Side-chain swaps in a minibinder against a Methanospirillum response regulator

The target is a two-component system response regulator from Methanospirillum, or possibly one domain of it: MSGILIVDDNPLQLNQLKSILNEAGYPVIGAASSGTEAVKLLRSIHPSLITLDIVMPDMNGLDLLRSIRAAYPSIPVMVCSSFGHEVVADLARRSGAFAFFPKPYPTLRLLQEVERMIGPPKNQVPDLS

The starting binder is: MSDLEEIVMRMADEGESIESILDDFLRFMSENDDLSDEERDELVYRLFDILSRIKRRQRERRQ

Co-folded model of the target and the binder:
């Protein structure tokens, strides 16, 4: 099943991103409030994109990013962070992130990057050309 | 040595927000031309490791 896994320990931010993606027509097939929960979900779901907040209480999200990229090299990871500094973005990219987005989410730019990585939302009539 | 974790923890205990502390360190590292890319990466990684531990301690205190 194609869809997005969100990893974020802040429930307000998790629900905000879930609303943005669902309203744009991207199914959110999983939501993890910890790195441990994300690892468990990845055993049973096969997302086409993972969004990952790197600041979590149970593990360093950069370690999780590297682990996901090593174990699931076909799944792009977008890092989302309250810390929009270029040094953070650079490290996230060097650790295997396909994109880096600062919070709060700039909705149009976020959705453009999601579309670039996994294509347009499946809830729309596909372009037959 | 007074390591980075001890400094961050002391500032958080004195009432500064974790987000403000990290923002200050990240800005310093971005502006410091004396750091190599590898040194910046190491420091950024360590800051997020510290933040993970601080978040864990704060969550445990609420129990």

Every structure and binding outcome here comes from computation, and none has been measured.

The first mutant combines Arg27Leu and Lys55Trp, and its predicted binding outlook is negative relative to the starting binder, which remains the parent. Binder position 27, in helix 2, only grazes target His85 with either side chain. Lys55, in helix 3, forms a salt bridge with target Asp9 and a hydrogen bond to the backbone of target Val55. Tryptophan lies against target Met56 and Pro57 but keeps neither polar interaction, and binder Arg59 loses its own bridge to Asp9. Abandoning that acid is the likeliest cost, although the two swaps are not separated.

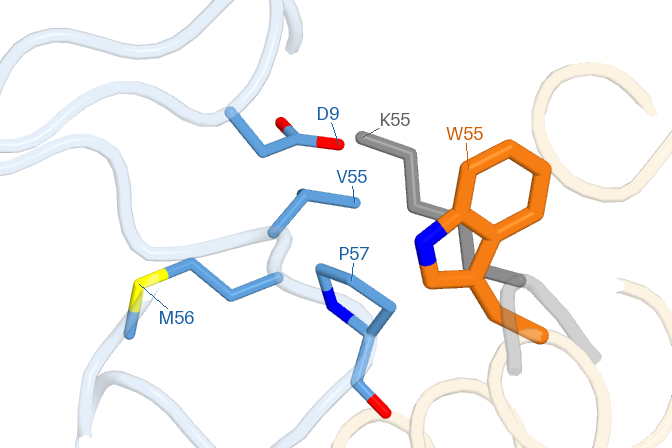
Lys55Trp beside target Asp9, Val55, Met56 and Pro57, with the old side chain gray, the new one orange and target residues blue. The close-ups each come from a single predicted structure, whose polar contacts are dashed; the description keeps to bonds found in a majority of the models.

For Glu19His with Tyr45His, the predicted outcome against the parent is a gain. His19, in helix 2, rests on target Phe83 as the glutamate did. His45, in helix 3, keeps the tyrosine's hydrogen bonds to target Asp63 and the Asn60 backbone, and still touches Leu62. Histidine may be a better neighbor for a phenyl ring than a carboxylate is, but the contacts change little and neither swap can take the credit alone. This becomes the parent.

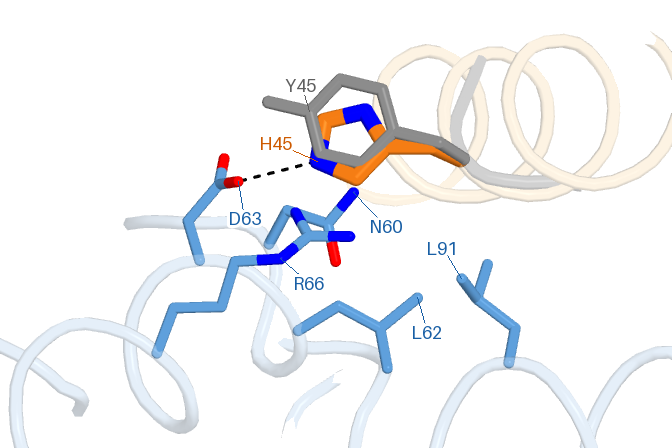
Tyr45His with target Asn60, Leu62, Asp63 and Arg66.

His19Thr with Arg40Tyr likely makes a poorer binder than the parent. Thr19 still reaches target Phe83, but in helix 3 the tyrosine hardly meets target Val87, which Arg40 lay against. Binder Leu26 also comes away from target Phe83 and Val88, suggesting a looser fit for helix 2. Both swaps are dropped.

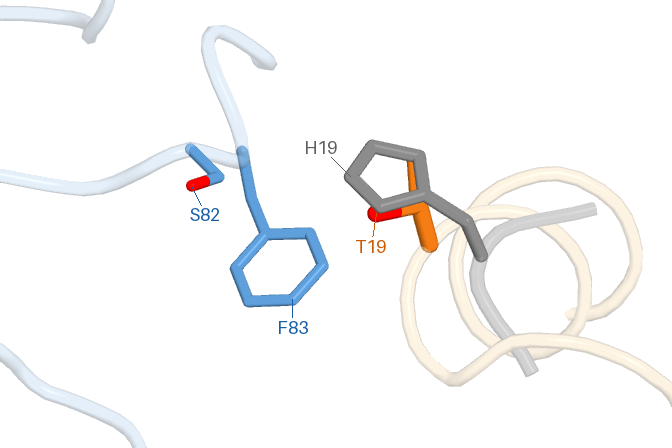
His19Thr near target Ser82 and Phe83.

With Lys55Phe, the computed result is a loss relative to the parent. The ring still covers target Val55 and Pro57, but it cannot pair with Asp9 or donate to the Val55 backbone. This swap comes alone and agrees with the tryptophan mutant, so I infer that hydrophobic contact here does not make up for the lysine's amino group. Lys55 stays.

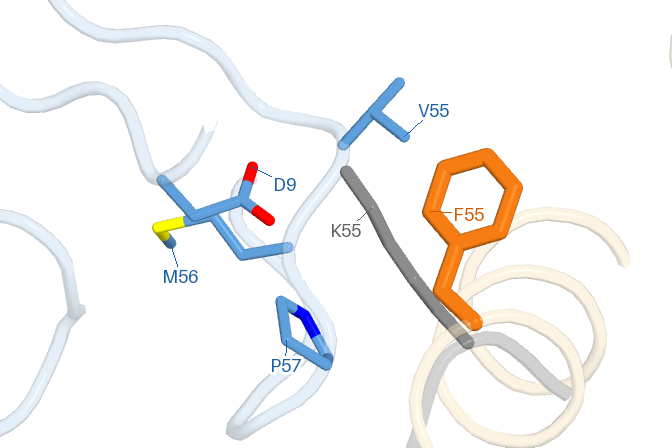
Lys55Phe with target Asp9, Val55, Met56 and Pro57.

Next is Leu22Met, for which predicted binding improves. Both side chains extend from helix 2 onto target Phe83, and no new partner appears. A flexible thioether may settle against the aromatic ring more comfortably than branched leucine, though the contacts themselves do not explain the gain. Met22 is carried into the new parent.

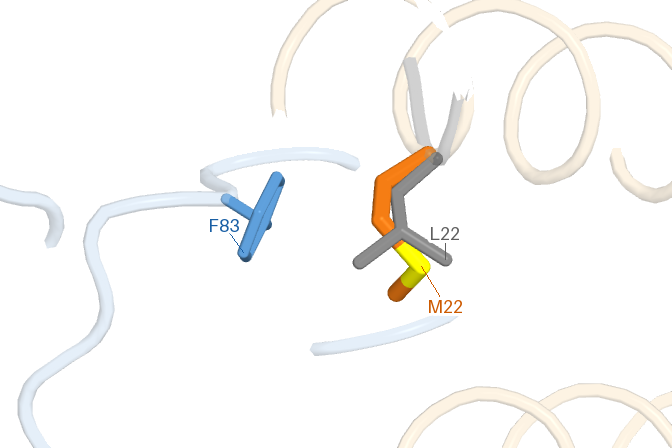
Leu22Met against target Phe83.

If Ser52Val is introduced, binding is expected to stay about the same. In helix 3, the serine donates a hydrogen bond to the backbone of target Met56. Valine gives that up and instead fits against target Val55, Pro57, Met59 and Asn60, while binder His45 loses its backbone hydrogen bond with Asn60. Added packing seems to balance lost polar contact, and the parent is unchanged.

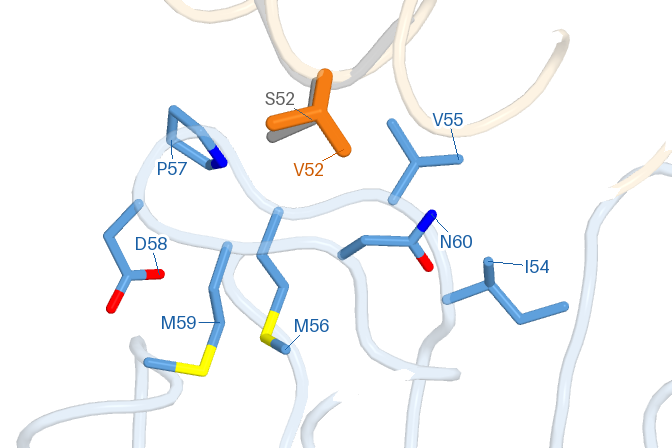
Ser52Val beside the target loop from Ile54 to Asn60.

Met22Val with Arg56Met has a neutral predicted outlook. Val22 keeps the contact with target Phe83, and binder Met56, in helix 3, leans on target Pro57 as the arginine did. Unless the effects cancel, neither the methionine at 22 nor the charge at 56 is essential. The pair is not kept.

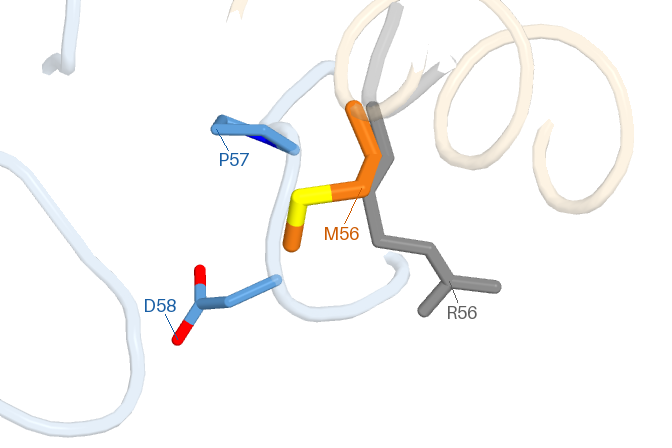
Arg56Met near target Pro57 and Asp58.

For Phe48Val with Ser52Ile, the modelled outcome is a large loss. Phe48 projects from helix 3 into a hydrophobic patch formed by target Ile54, Val55, Phe83 and Val88. Valine reaches only Ile54 and Asn60, and binder Leu26 and Leu51 both lose hold of target Phe83. Ile52 spreads along the target loop but gives up the serine's hydrogen bond. An underfilled patch is a plausible cause, though the added bulk at 52 could also push the surfaces apart. The parent stands.

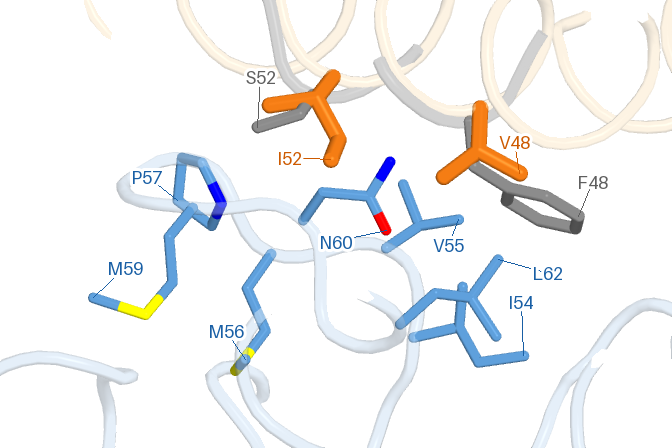
Phe48Val and Ser52Ile with target Ile54, Val55, Met56, Pro57 and Asn60.

Asp49Tyr with Arg56Val likely gives a weaker binder than the parent. Asp49, in helix 3, hydrogen bonds to target Asn60 but sits near the like charge of Asp63. Tyrosine removes that repulsion, yet scarcely touches Asn60, and binder Ser52 loses its bond to the target backbone. Val56 stays on target Pro57. I suspect the large ring fits poorly at this polar spot, but the valine is not cleared, and neither is kept.

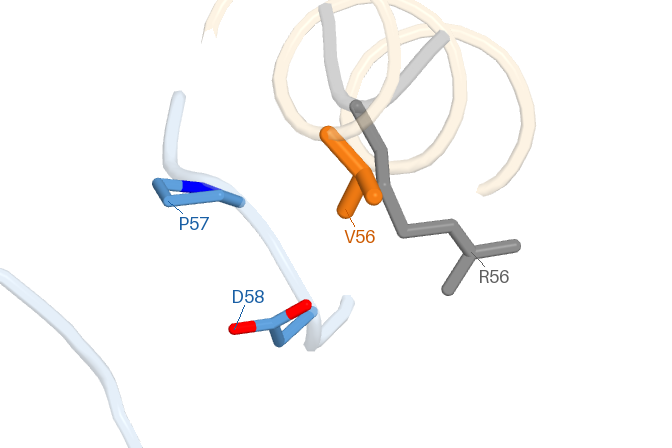
Arg56Val near target Pro57 and Asp58.

With Met29Phe and Val44Arg, the predicted result is a severe loss relative to the parent. In helix 2, Met29 merely brushes target Val87, and phenylalanine finds no lasting partner. Val44, in helix 3, nestles among target Val87, Val88 and Leu91. Arginine loses Val88 and brings a positive charge close to target Arg94, while binder Leu26 leaves His85 and Val88. A long cation on a hydrophobic surface beside another cation looks the likelier problem, though Phe29 may contribute. Both are discarded.

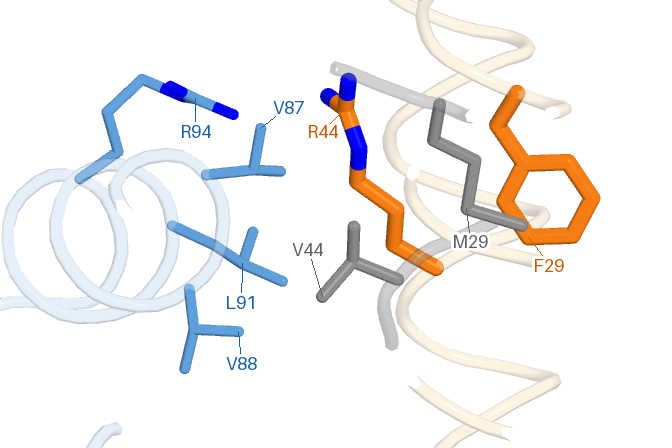
Val44Arg and Met29Phe with target Val87, Val88, Leu91 and Arg94.

Then comes Ser36Thr, and predicted binding holds. Neither residue makes a persistent target contact from this binder loop, so an extra methyl group has little to act on. The parent keeps serine.

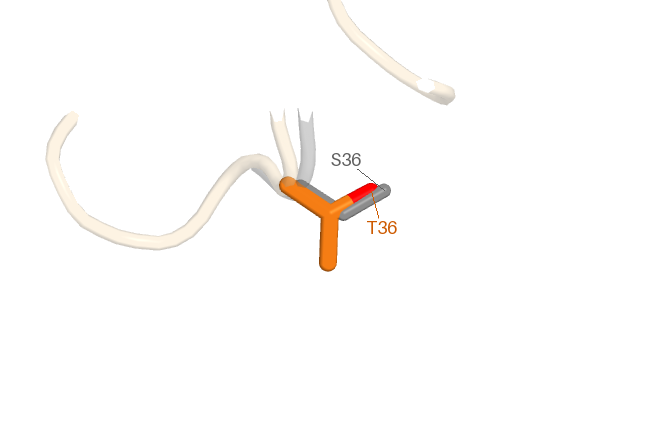
Ser36Thr, with no target residue close enough to be drawn.

If His45Gln is introduced, binding is expected to remain about level. Glutamine preserves the hydrogen bonds to target Asp63 and the Asn60 backbone and adds one to Arg66, but no longer lies against Leu62. An amide, like an imidazole, can both donate and accept, which may explain the even exchange. His45 stays.

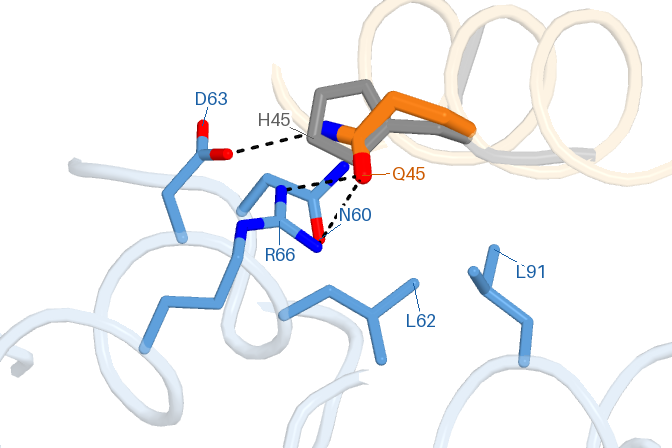
His45Gln with target Asn60, Leu62, Asp63 and Arg66.

For Asp49Ser with Arg56Thr, the computed outlook is neutral. Ser49 keeps the hydrogen bond to target Asn60 without placing a charge near Asp63. Thr56 trades contact with target Pro57 for a hydrogen bond to the Asp58 backbone. Relieving the repulsion brings no net benefit in this pairing, so it may be a mild one. The parent is retained.

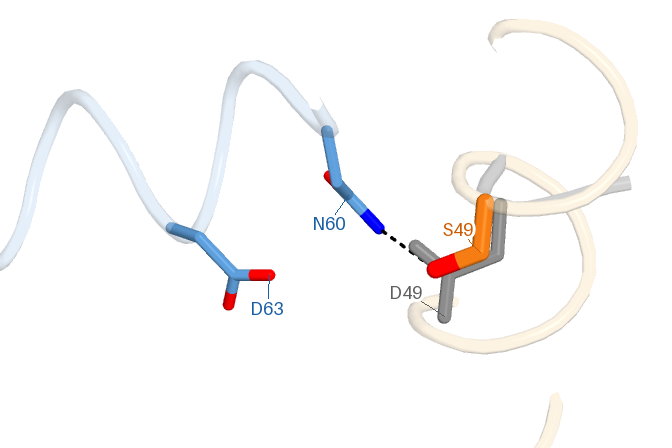
Asp49Ser beside target Asn60 and Asp63.

The predicted outcome for Leu26Val with Ser52Val is a gain over the parent. In helix 2, Leu26 touches target Phe83, His85 and Val88, whereas the shorter valine sits on His85 and Val87. Binder Ile18 now reaches target Phe83, and His19 gains a hydrogen bond to target Ser82. Val52 again exchanges the serine's backbone bond for packing along the target loop. Since Ser52Val alone was neutral in this same parent, the gain appears to need Val26, by itself or in concert with Val52, perhaps because it lets helix 2 seat differently. Both swaps enter the new parent.

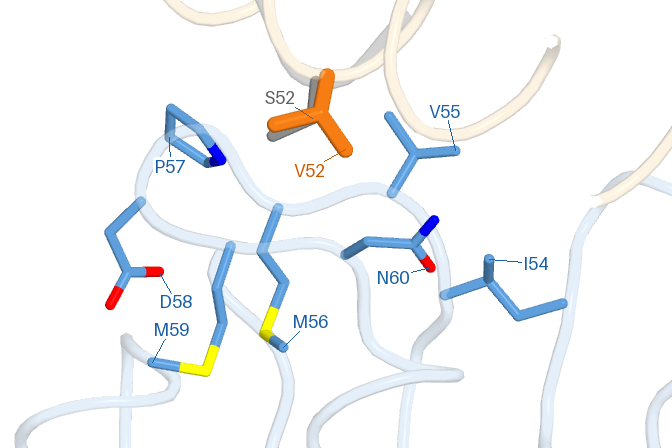
Ser52Val with target Val55, Pro57, Met59 and Asn60.

Ile18Glu with Leu47Thr likely makes a much poorer binder than the parent. Glu18 still touches target Phe83, but sets a carboxylate where a hydrophobic side chain lay, and neighboring His19 loses target Ser82 altogether. Position 47, in helix 3, has no stable target contact either way, so any harm from threonine would be indirect, perhaps through the binder's own packing. Either swap could be responsible, and both are dropped.

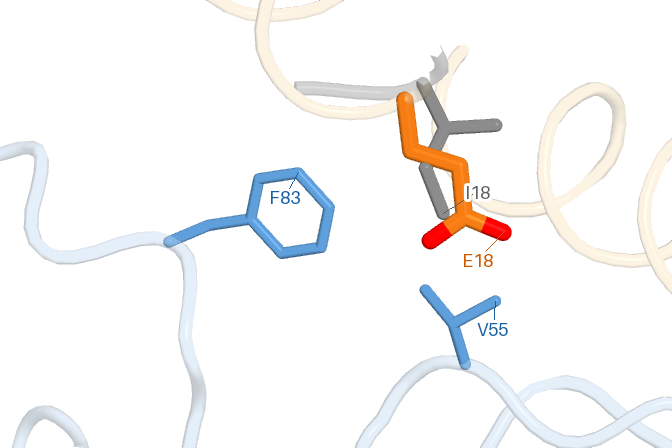
Ile18Glu near target Val55 and Phe83.

With Val44Thr and Phe48Ile, the modelled result is parity with the parent. Threonine, close to valine in shape, keeps target Val87 and Leu91 and also touches Val88. Ile48 retains target Ile54 and picks up Asn60, but gives up Val55, Leu62, Phe83 and Val88. The contacts do not explain why that costs so little. Neither swap is adopted.

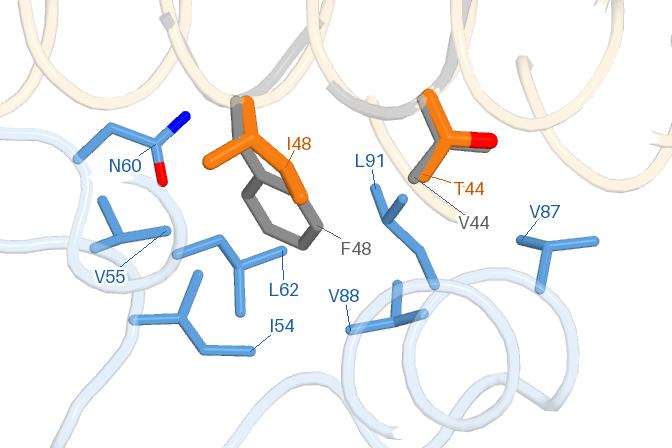
Phe48Ile and Val44Thr with target Ile54, Asn60, Val87, Val88 and Leu91.

Next is Phe48Ile with Ile54Val, and predicted binding holds. Binder position 54, in helix 3, does not engage the target with either residue, and Ile48 again touches just target Ile54 and Asn60. An aromatic ring at 48 thus seems dispensable in this parent, which cautions against blaming the earlier Phe48Val and Ser52Ile loss on the missing ring alone. The parent stands.

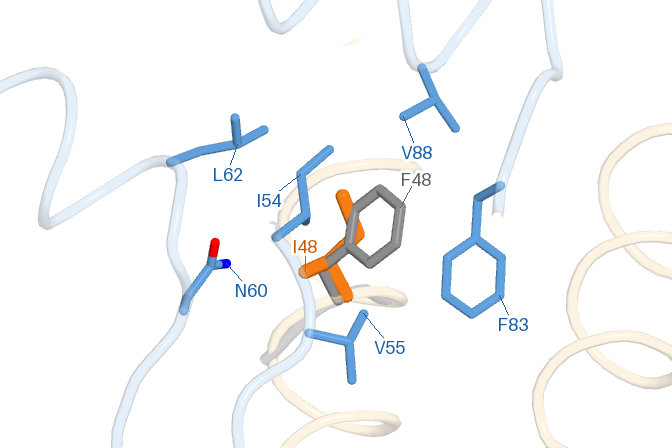
Phe48Ile with target Ile54, Val55, Asn60, Leu62 and Phe83.

If Val8Gly and Phe48Ile are introduced, binding is expected to stay about the same. Position 8, in helix 1, has no regular contact with the target, although glycine generally makes a helix less stable. Ile48 shows the same reduced footprint, and binder Val44 picks up target Val88. Neither swap is carried forward.

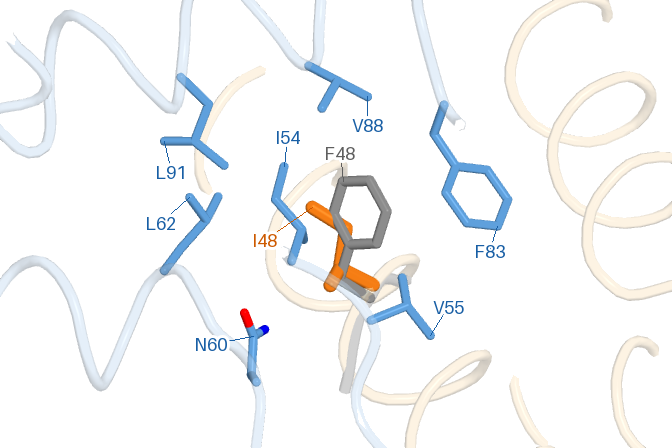
Phe48Ile with target Ile54, Asn60, Phe83, Val88 and Leu91.

The best design overall carries Glu19His, Leu22Met, Leu26Val, Tyr45His and Ser52Val. It is predicted to bind far better than the start, with a confidently modelled interface, and its sequence is: MSDLEEIVMRMADEGESIHSIMDDFVRFMSENDDLSDEERDELVHRLFDILVRIKRRQRERRQ

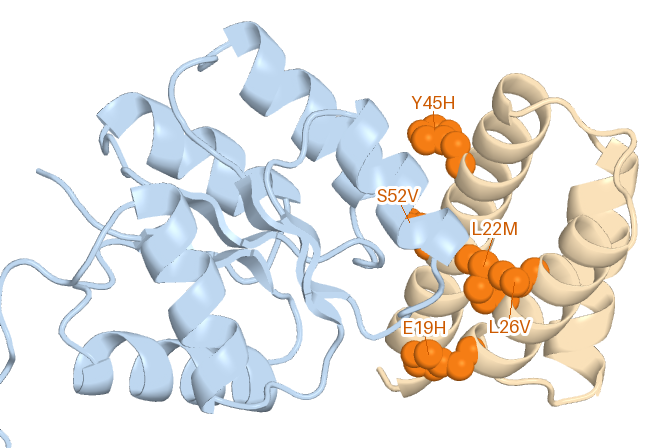
The whole final complex, with the target pale blue, the binder pale orange and side chains that differ from the start as orange spheres.

The predictions favor a binder that covers the target's hydrophobic surface with modestly sized side chains and meets the charges around it. On helix 2, binder Ile18, His19 and Met22 gather around target Phe83, with His19 also bonding to Ser82, while Asp23 and a compact Val26 meet His85. On helix 3, position 44 suits valine or threonine against target Val87 and Leu91, and position 48 suits phenylalanine or isoleucine beside target Ile54. Binder Leu51 and Val52 extend that packing onto target Val55 and its loop.

Among the polar contacts, the models favor lysine at binder position 55, which pairs with target Asp9 alongside Arg59, and they retain the bridge from binder Asp41 to target Arg94. Position 45 takes histidine or glutamine facing target Asp63, position 49 takes a small hydrogen-bonding residue toward target Asn60, and position 56 appears more forgiving. The clearest thing to avoid is an aromatic in place of Lys55. With less certainty, because they come only in pairs, the predictions also disfavor arginine at 44, glutamate at 18, tyrosine at 40 or 49, and valine at 48 combined with isoleucine at 52.